Engineer: The target is a DUF2513 domain-containing protein, and the binder is a nanobody, numbered sequentially along its chain.

Target sequence: MVTNQDCIRDILLLIESNTTPISPVLQFDTILDNLTYDKSTIVHHINLIYQNNLVDDVNYGDDTVLEVMQLSLKGYQYLDKIRDNTKWNKIKSSTSSFLNMSLPIAIEYILGKF

Starting nanobody: EVQLVESGGGLVQPGGSLRLSCAASGFTISNYIMHWVRQAPGKGLEWIGRINVNGSTKYAPSLKSLVTISRDNSKNTLYLQMNSLRAEDTATYYCVRIVYGSGGPALAHWGQGTTVTVSS

A model of the two together, with the target as the first chain:
């Protein structure tokens, strides 16, 4: 499954908007309900987010994600650079290879440049 | 079937207050980010604000002190409280469920709207 950089950003935004330090958990079903991506796409991108330490934890069931913890410091730092729609669109248009980067490379590119 | 039905519009005097309701059916309102949007006669759509799944709210900066969004999950109903109403608040008011994807809003369900007229 190919990395969709918009899907990563959409998931991070949803986690930020719906978690606090006191209530740091977001249910997987809430993510599924509020994004248009299919279940397998969301699970794949949550796995990438977790593997790249953008969230504090992910709780898995037998065959899917159950819940996601709030953004890690790295997750907030990455999101701060890409949150603004104008900046996001500029990043996607000014670097023809960005949409084709793996998530680790995309994170390194964004955090190194900004 | 997802349905949203707004009510509570009508004629109010300047300086008055009004609470609009949006009854949801076909889904559980507390599981979704919900929005209020308005359209003044002859004008474009203006976003008023939203309530997130966790209950936190965000408002358009120009309206922040004048409006409050809330919900009653036991009634599956969204509310918009409007205070200090002015003639420029004359509009059709819509509740909207927006689902995101591809870097922006991707699927929206609209109510039919309720009309508020502010006139002396």

What does the site look like?

Analyst: It spans helical target residues, including D10, S17, N18, T30, D33 and N34, and a loop carrying L35, T36 and Y37. The nanobody's CDR1 meets target D33 and N34, CDR2 lies by S17, N18 and T30, and CDR3 follows the stretch from N34 to Y37. Every structure and outcome here comes from computation rather than measurement.

Engineer: N31S+Y100V in the nanobody: keep or toss, binding-wise?

Analyst: Toss; predicted binding worsens greatly. In the starting design, our baseline, the backbone of CDR1's N31 hydrogen-bonds to target N34, while CDR3's Y100 pairs backbone to backbone with target N34 and T36. The variant cannot be placed reliably, so neither substitution can be singled out.

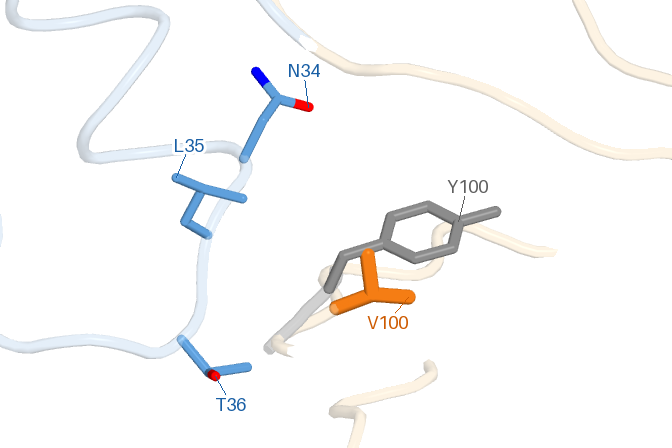
Y100V is shown by target N34, L35 and T36, with the old side chain gray, the new one orange and target residues blue. These views use one predicted model apiece and draw its polar contacts as dashes; some don't hold up in repeat predictions, and the text doesn't count them.

Engineer: Suppose Y100F+G103R+A106G were present. Would this become a poorer binder?

Analyst: Yes, a far poorer one is predicted, with no dependable pose. Within CDR3, Y100 loses its hydroxyl and A106 loses the methyl resting on target T36. G103 grazes target D6, R9, D10 and Y37, where arginine might lack room despite the nearby acids.

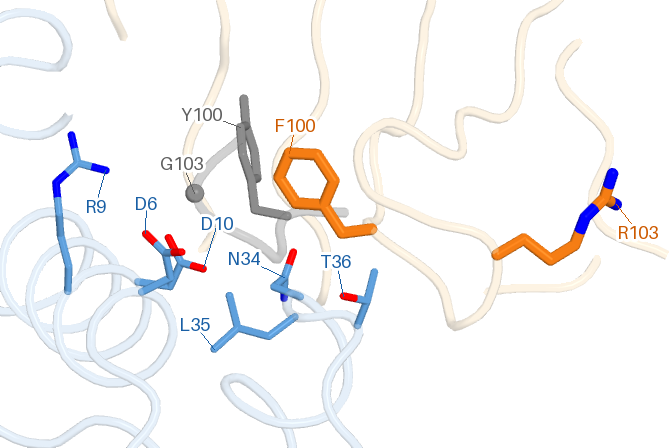
Y100F+G103R is overlaid on the earlier pose, near target D6, R9, D10 and N34.

Engineer: Does N54Q+A106S disrupt association with the target?

Analyst: Yes, modelled association is severely disrupted, leaving the pose uncertain. CDR2's N54 normally hydrogen-bonds to the backbone of target S17 and lies against target N18. Glutamine's extra carbon may spoil that fit, though serine also puts a polar group where A106 meets target T36.

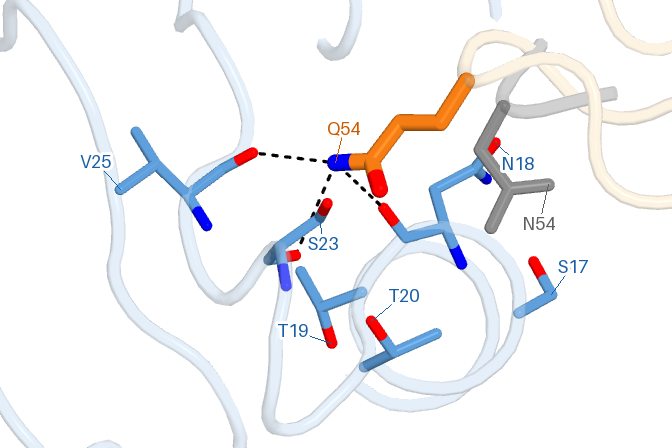
N54Q is shown with target S17, N18, T19 and T20.

Engineer: How would you characterise the impact of R50L+A106K on the bound state?

Analyst: It is predicted to be destabilised. CDR2's R50 only brushes target S17, and A106 sits against target T36; neither replacement holds a lasting contact. A long, charged lysine may suit that spot less than alanine, but losing the arginine could matter too.

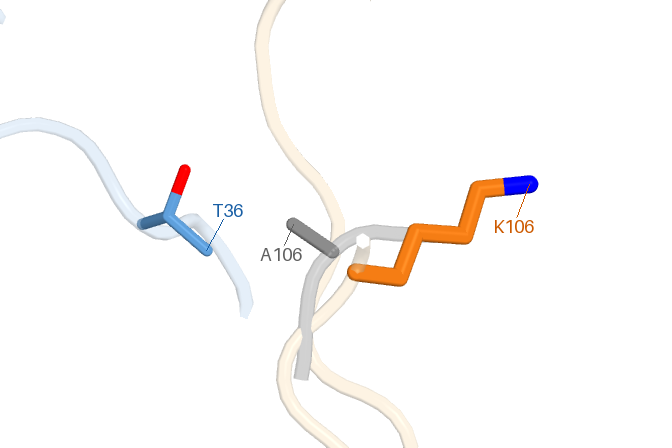
A106K is shown beside target T36.

Engineer: S102G+L107P: keep or toss?

Analyst: Toss; expected binding is much worse, and no trustworthy pose emerges. In the baseline's CDR3, the S102 backbone hydrogen-bonds to target Y37 and L107 skims target T36. Glycine loosens a backbone and proline restricts it, so either could reshape the loop.

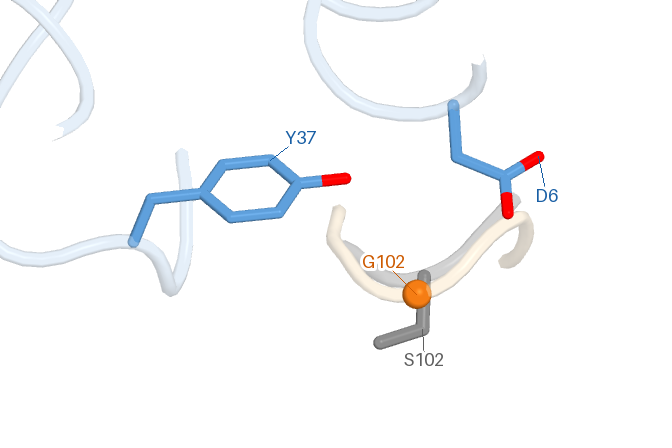
S102G is shown near target D6 and Y37.

Engineer: Suppose S102G+L107S were present. Would the binder be poorer?

Analyst: No, it is predicted to be better, and both substitutions enter the baseline. G102 retains the backbone bond to target Y37, while S107 gives up leucine's faint contact with target T36. Only position 107 differs from the previous round, which points to proline as the problem there. Which substitution supplies the gain here is unresolved.

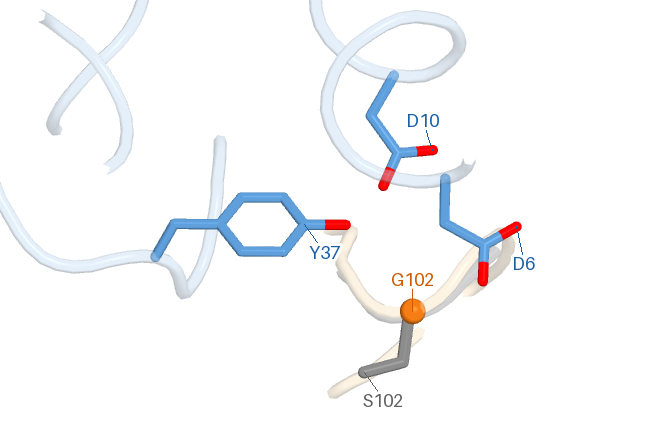
S102G is shown with target D6, D10 and Y37.

Engineer: Does V53I+N54D disrupt association?

Analyst: Yes, severely in the prediction, with no reliable placement. In this baseline, both CDR2 residues hydrogen-bond through their backbones to target N18. V53 also leans on target T30, and the N54 side chain now bonds to the target N18 backbone. Isoleucine adds bulk, and aspartate replaces a hydrogen-bond donor with a negative charge; either might upset this close fit.

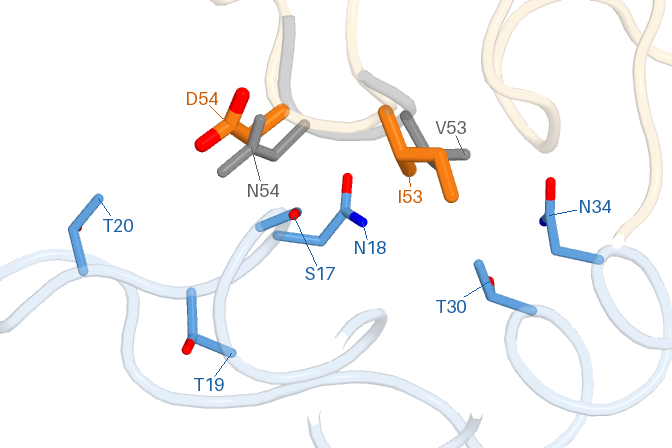
V53I+N54D is shown by target S17, N18, T30 and N34.

Engineer: What is the impact of I33F+G103E on the bound state?

Analyst: The computed bound state is greatly destabilised, and its geometry is uncertain. In the baseline, the backbone of CDR1's I33 bonds to target N34, and that of G103 to target R9 and D10. Backbone bonds need a close approach, which larger side chains could obstruct. Glutamate might also be repelled by target D10.

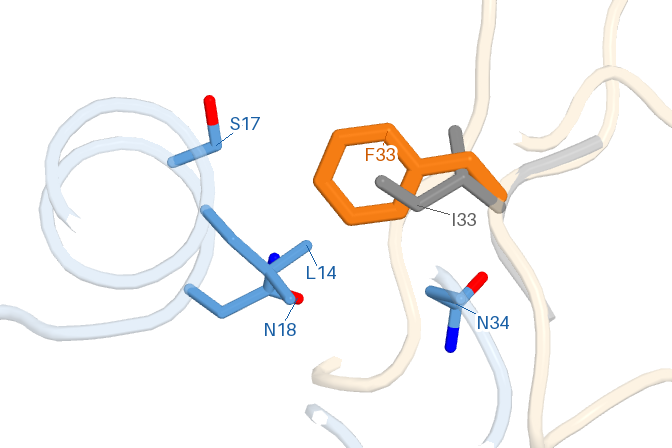
I33F is overlaid on the earlier pose, among target L14, S17, N18 and N34.

Engineer: N31L+N54R: keep or toss, binding-wise?

Analyst: Toss; predicted binding falls sharply. The baseline has N31 bonded through its backbone to target N34, and N54 nestled against target N18. Leucine removes a polar amide, and arginine is probably too long to reproduce asparagine's bond, but there is no credible pose to confirm either explanation.

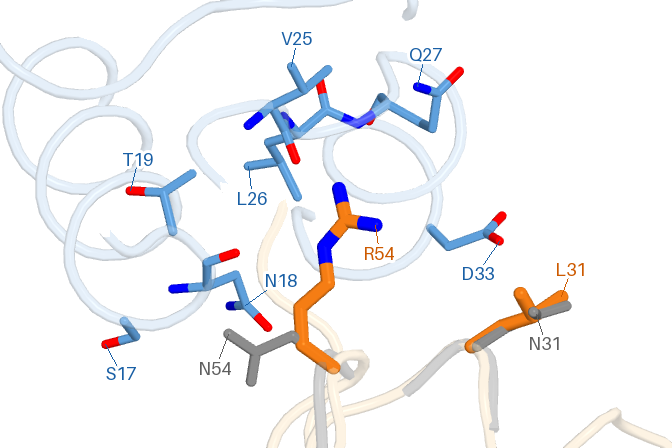
N31L+N54R is overlaid on the earlier pose, near target S17, N18, Q27 and D33.

Engineer: Suppose V53F+G102T were present. Would binding be poorer?

Analyst: Yes, far poorer by prediction, with no settled placement. A phenyl ring may crowd the spot where V53 meets target T30. Branched threonine could also strain the CDR3 backbone where G102 bonds to target Y37.

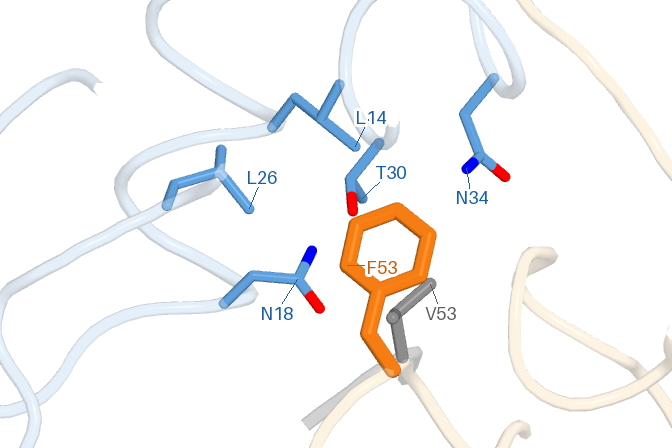
V53F is overlaid on the earlier pose, among target L14, N18, L26 and T30.

Engineer: Does N31S+S107G+A108G disrupt association?

Analyst: Yes, modelled association is strongly disrupted. S31 preserves the backbone bond to target N34, and CDR3 positions 107 and 108 have no persistent target contact before or after. Elsewhere, binder V99 loses its contact with target L35. Adjacent glycines may loosen CDR3, although a cost from N31S cannot be excluded.

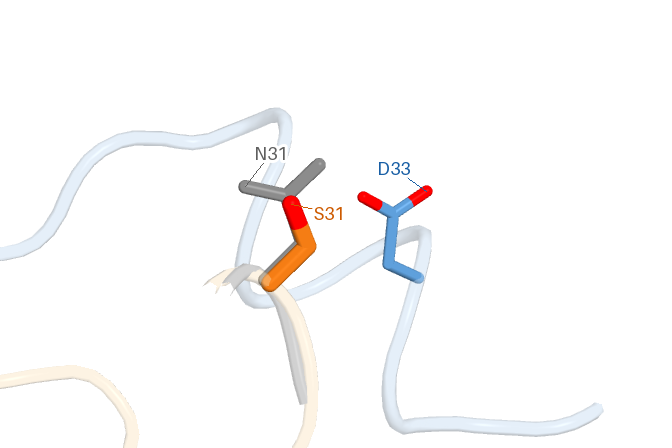
N31S is shown beside target D33.

Engineer: How would you characterise the effect of Y32F+Y100V on the bound state?

Analyst: It is predicted to be stabilised, so this becomes the baseline. CDR1's F32 rests on target D33 as tyrosine does. V100 keeps the backbone pairing with target N34 and T36, drops a further bond to T36, and gains packing against target D10 and L35. Valine favors an extended backbone and may fit more snugly here, though it is not tested alone. Its presence in this design also casts suspicion on N31S in the first round.

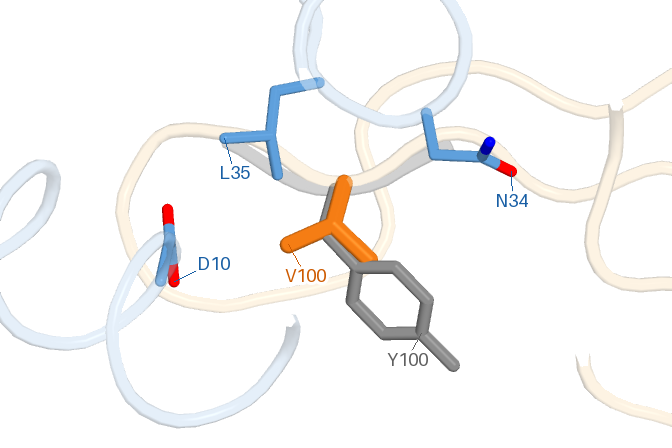
Y100V is shown with target D10, N34 and L35.

Engineer: V100Y+G102S+S107L: keep or toss?

Analyst: Toss; predicted binding worsens with the starting CDR3 restored. The S102 backbone reaches target D10 as well as Y37, and L107 grazes target T36 again. Y100 regains its extra bond to target T36 but lacks valine's packing on target D10 and L35, a loss that may outweigh those additions.

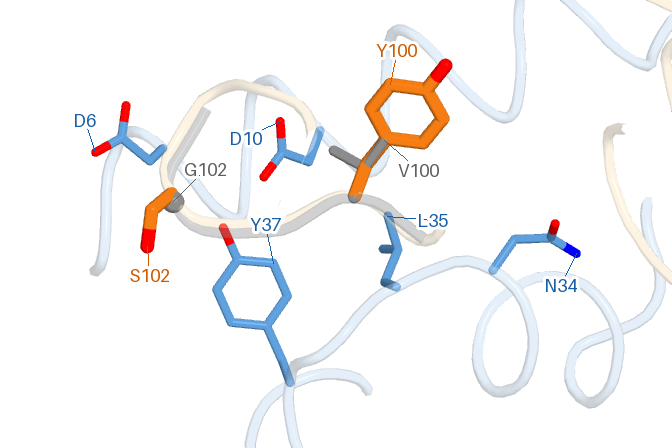
V100Y+G102S is shown by target D10, N34, L35 and Y37.

Engineer: Suppose N31S+N54Q+G102S were present. Would this be a poorer binder?

Analyst: Yes, a much poorer one is expected, and its pose is unresolved. The baseline residues bond to target N34, N18 and Y37, respectively. Serine at 102 supports that last bond in other designs, so the asparagine substitutions seem the likelier causes.

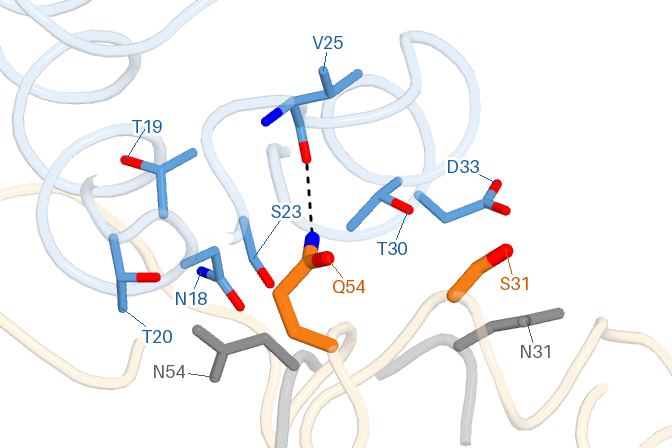
N31S+N54Q is shown near target N18, T19, T30 and D33.

Engineer: Does F32Y+V100F disrupt association?

Analyst: Yes, predicted association weakens. Y32 still lies against target D33. F100 maintains the backbone pairing and adds a bond to target T36, but loses the packing against target D10 and L35. Phenylalanine thus behaves like tyrosine, suggesting that the ring, more than the hydroxyl, is the drawback at 100.

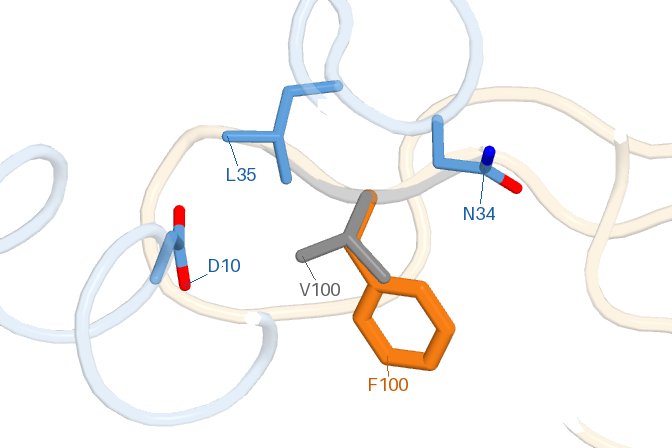
V100F is shown with target D10, N34 and L35.

Engineer: What does V99N+G101H do to the bound state?

Analyst: It greatly destabilises the modelled complex. CDR3's V99 nestles against target N34, L35 and T36; asparagine loses L35 while bonding to the target D33 backbone. G101 only skims target D10, T36 and Y37, whereas histidine bonds to T36 and leans on Y37. The new hydrogen bonds may not repay the lost nonpolar packing or the cost of stripping water from polar groups.

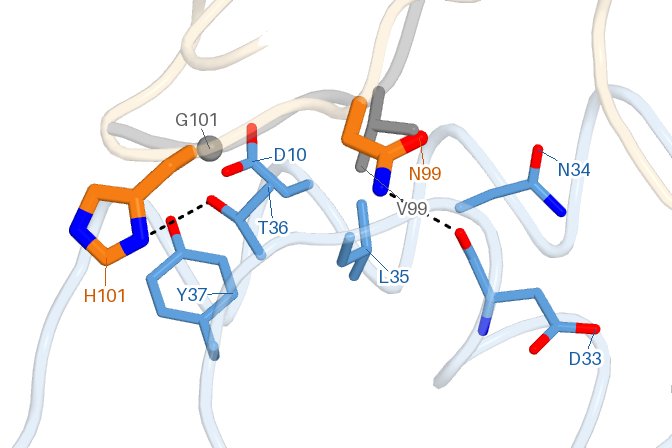
V99N+G101H is shown along target D33, N34, L35, T36 and Y37.

Engineer: F32L+N52G: keep or toss, binding-wise?

Analyst: Toss; computed binding is far worse. L32 still touches target D33, but CDR2's N52 bond to the target S17 backbone gives way to a faint contact with target N18. Binder N54 loses its backbone bond to target N18, and V99 its packing on target N34. New bonds from binder N31 to target T30 and binder R97 to the target D33 backbone suggest that the interface shifts without recovering its fit.

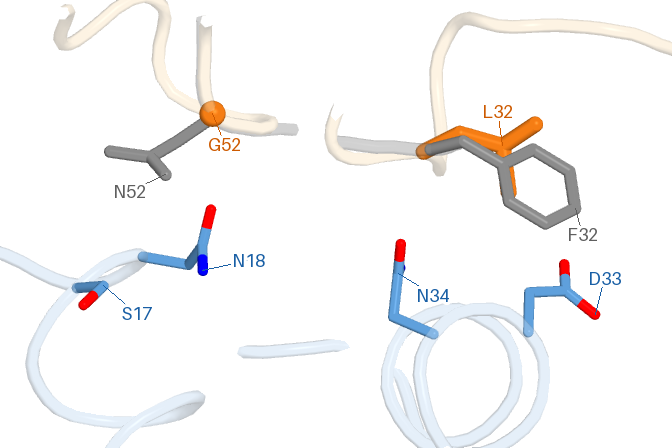
F32L+N52G is shown by target S17, N18, D33 and N34.

Engineer: Suppose F32Y+K58D+A108N were present. Would the binder be poorer?

Analyst: No, a better one is predicted, and all three join the baseline. Y32 keeps the ring against target D33, while position 58 in CDR2 and position 108 in CDR3 make no stable target contact in either form. The contacts at these positions do not explain the gain.

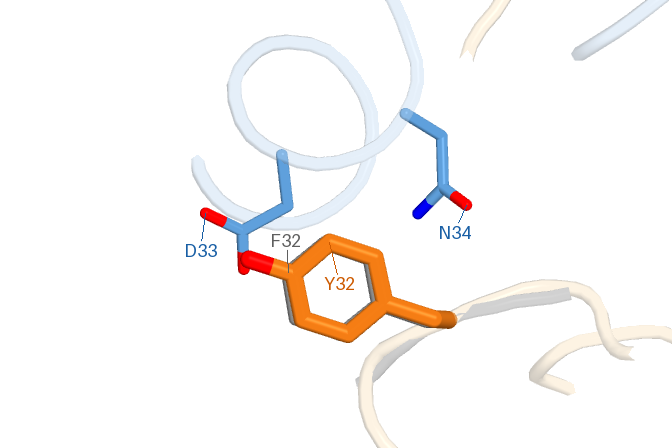
F32Y is shown beside target D33 and N34.

Engineer: Does N31D+N54T disrupt association?

Analyst: Yes, predicted association is badly disrupted, with no convincing pose. N31, whose backbone bonds to target N34, sits near target D33, which could repel an aspartate. Threonine at 54 may be too short to reach the target N18 backbone as asparagine does. The baseline stands.

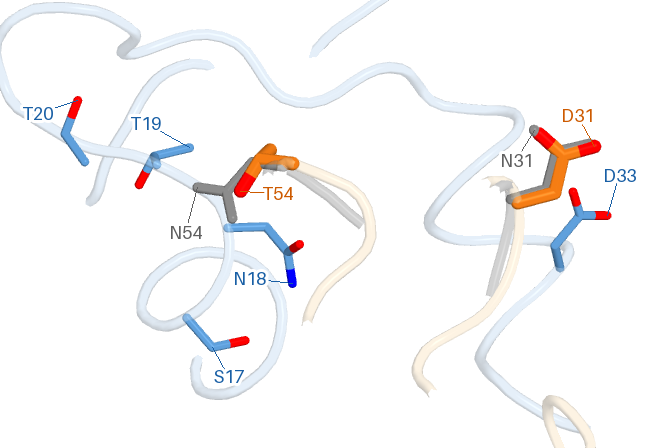
N31D+N54T is overlaid on the earlier pose, near target S17, N18 and D33.

Engineer: Which design comes out best overall?

Analyst: The one carrying K58D+Y100V+S102G+L107S+A108N, with position 32 back at tyrosine. It is predicted to bind far better than the start, and its interface is modelled with confidence.

Final nanobody: EVQLVESGGGLVQPGGSLRLSCAASGFTISNYIMHWVRQAPGKGLEWIGRINVNGSTDYAPSLKSLVTISRDNSKNTLYLQMNSLRAEDTATYYCVRIVVGGGGPASNHWGQGTTVTVSS

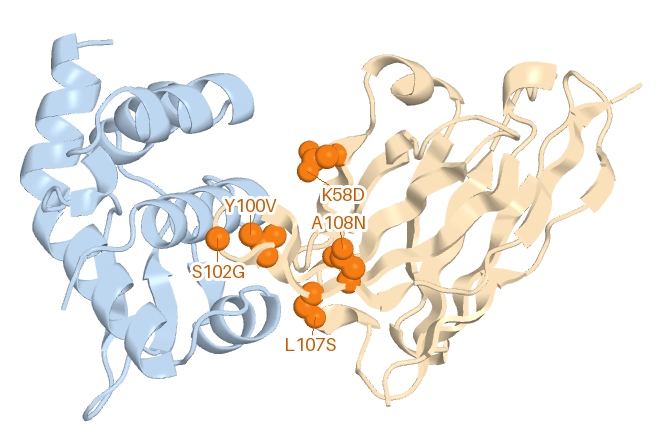
The whole final complex is shown with the target pale blue, the binder pale orange and the side chains that differ from the start as orange spheres.

Engineer: So what does this target want from a binder?

Analyst: The predictions favor a close fit built largely on the binder's backbone hydrogen bonds. In CDR3, they favor compact nonpolar valines at 99 and 100, along target N34, L35 and T36, with V100 also reaching target D10. Glycines at 102 and 103 bring the backbone up to target D10, with G102 also bonding to target Y37, and small A106 rests on target T36.

In CDR1, N31 and I33 present their backbones to target N34, and either tyrosine or phenylalanine at 32 covers target D33. In CDR2, the preference is for short amides at 52 and 54, against target S17 and N18, with V53 on target T30. Binder D58, S107 and N108 accompany predicted gains without steady contacts, so their individual roles remain open.

The predictions disfavor proline at 107 and, less strongly, designs with a ring in place of V100. Every variant replacing N31 or N54, enlarging V53 or G103, or making V99 polar fares far worse, although those substitutions always come with others. Extra hydrogen bonds are not favored when they come at the expense of the existing packing.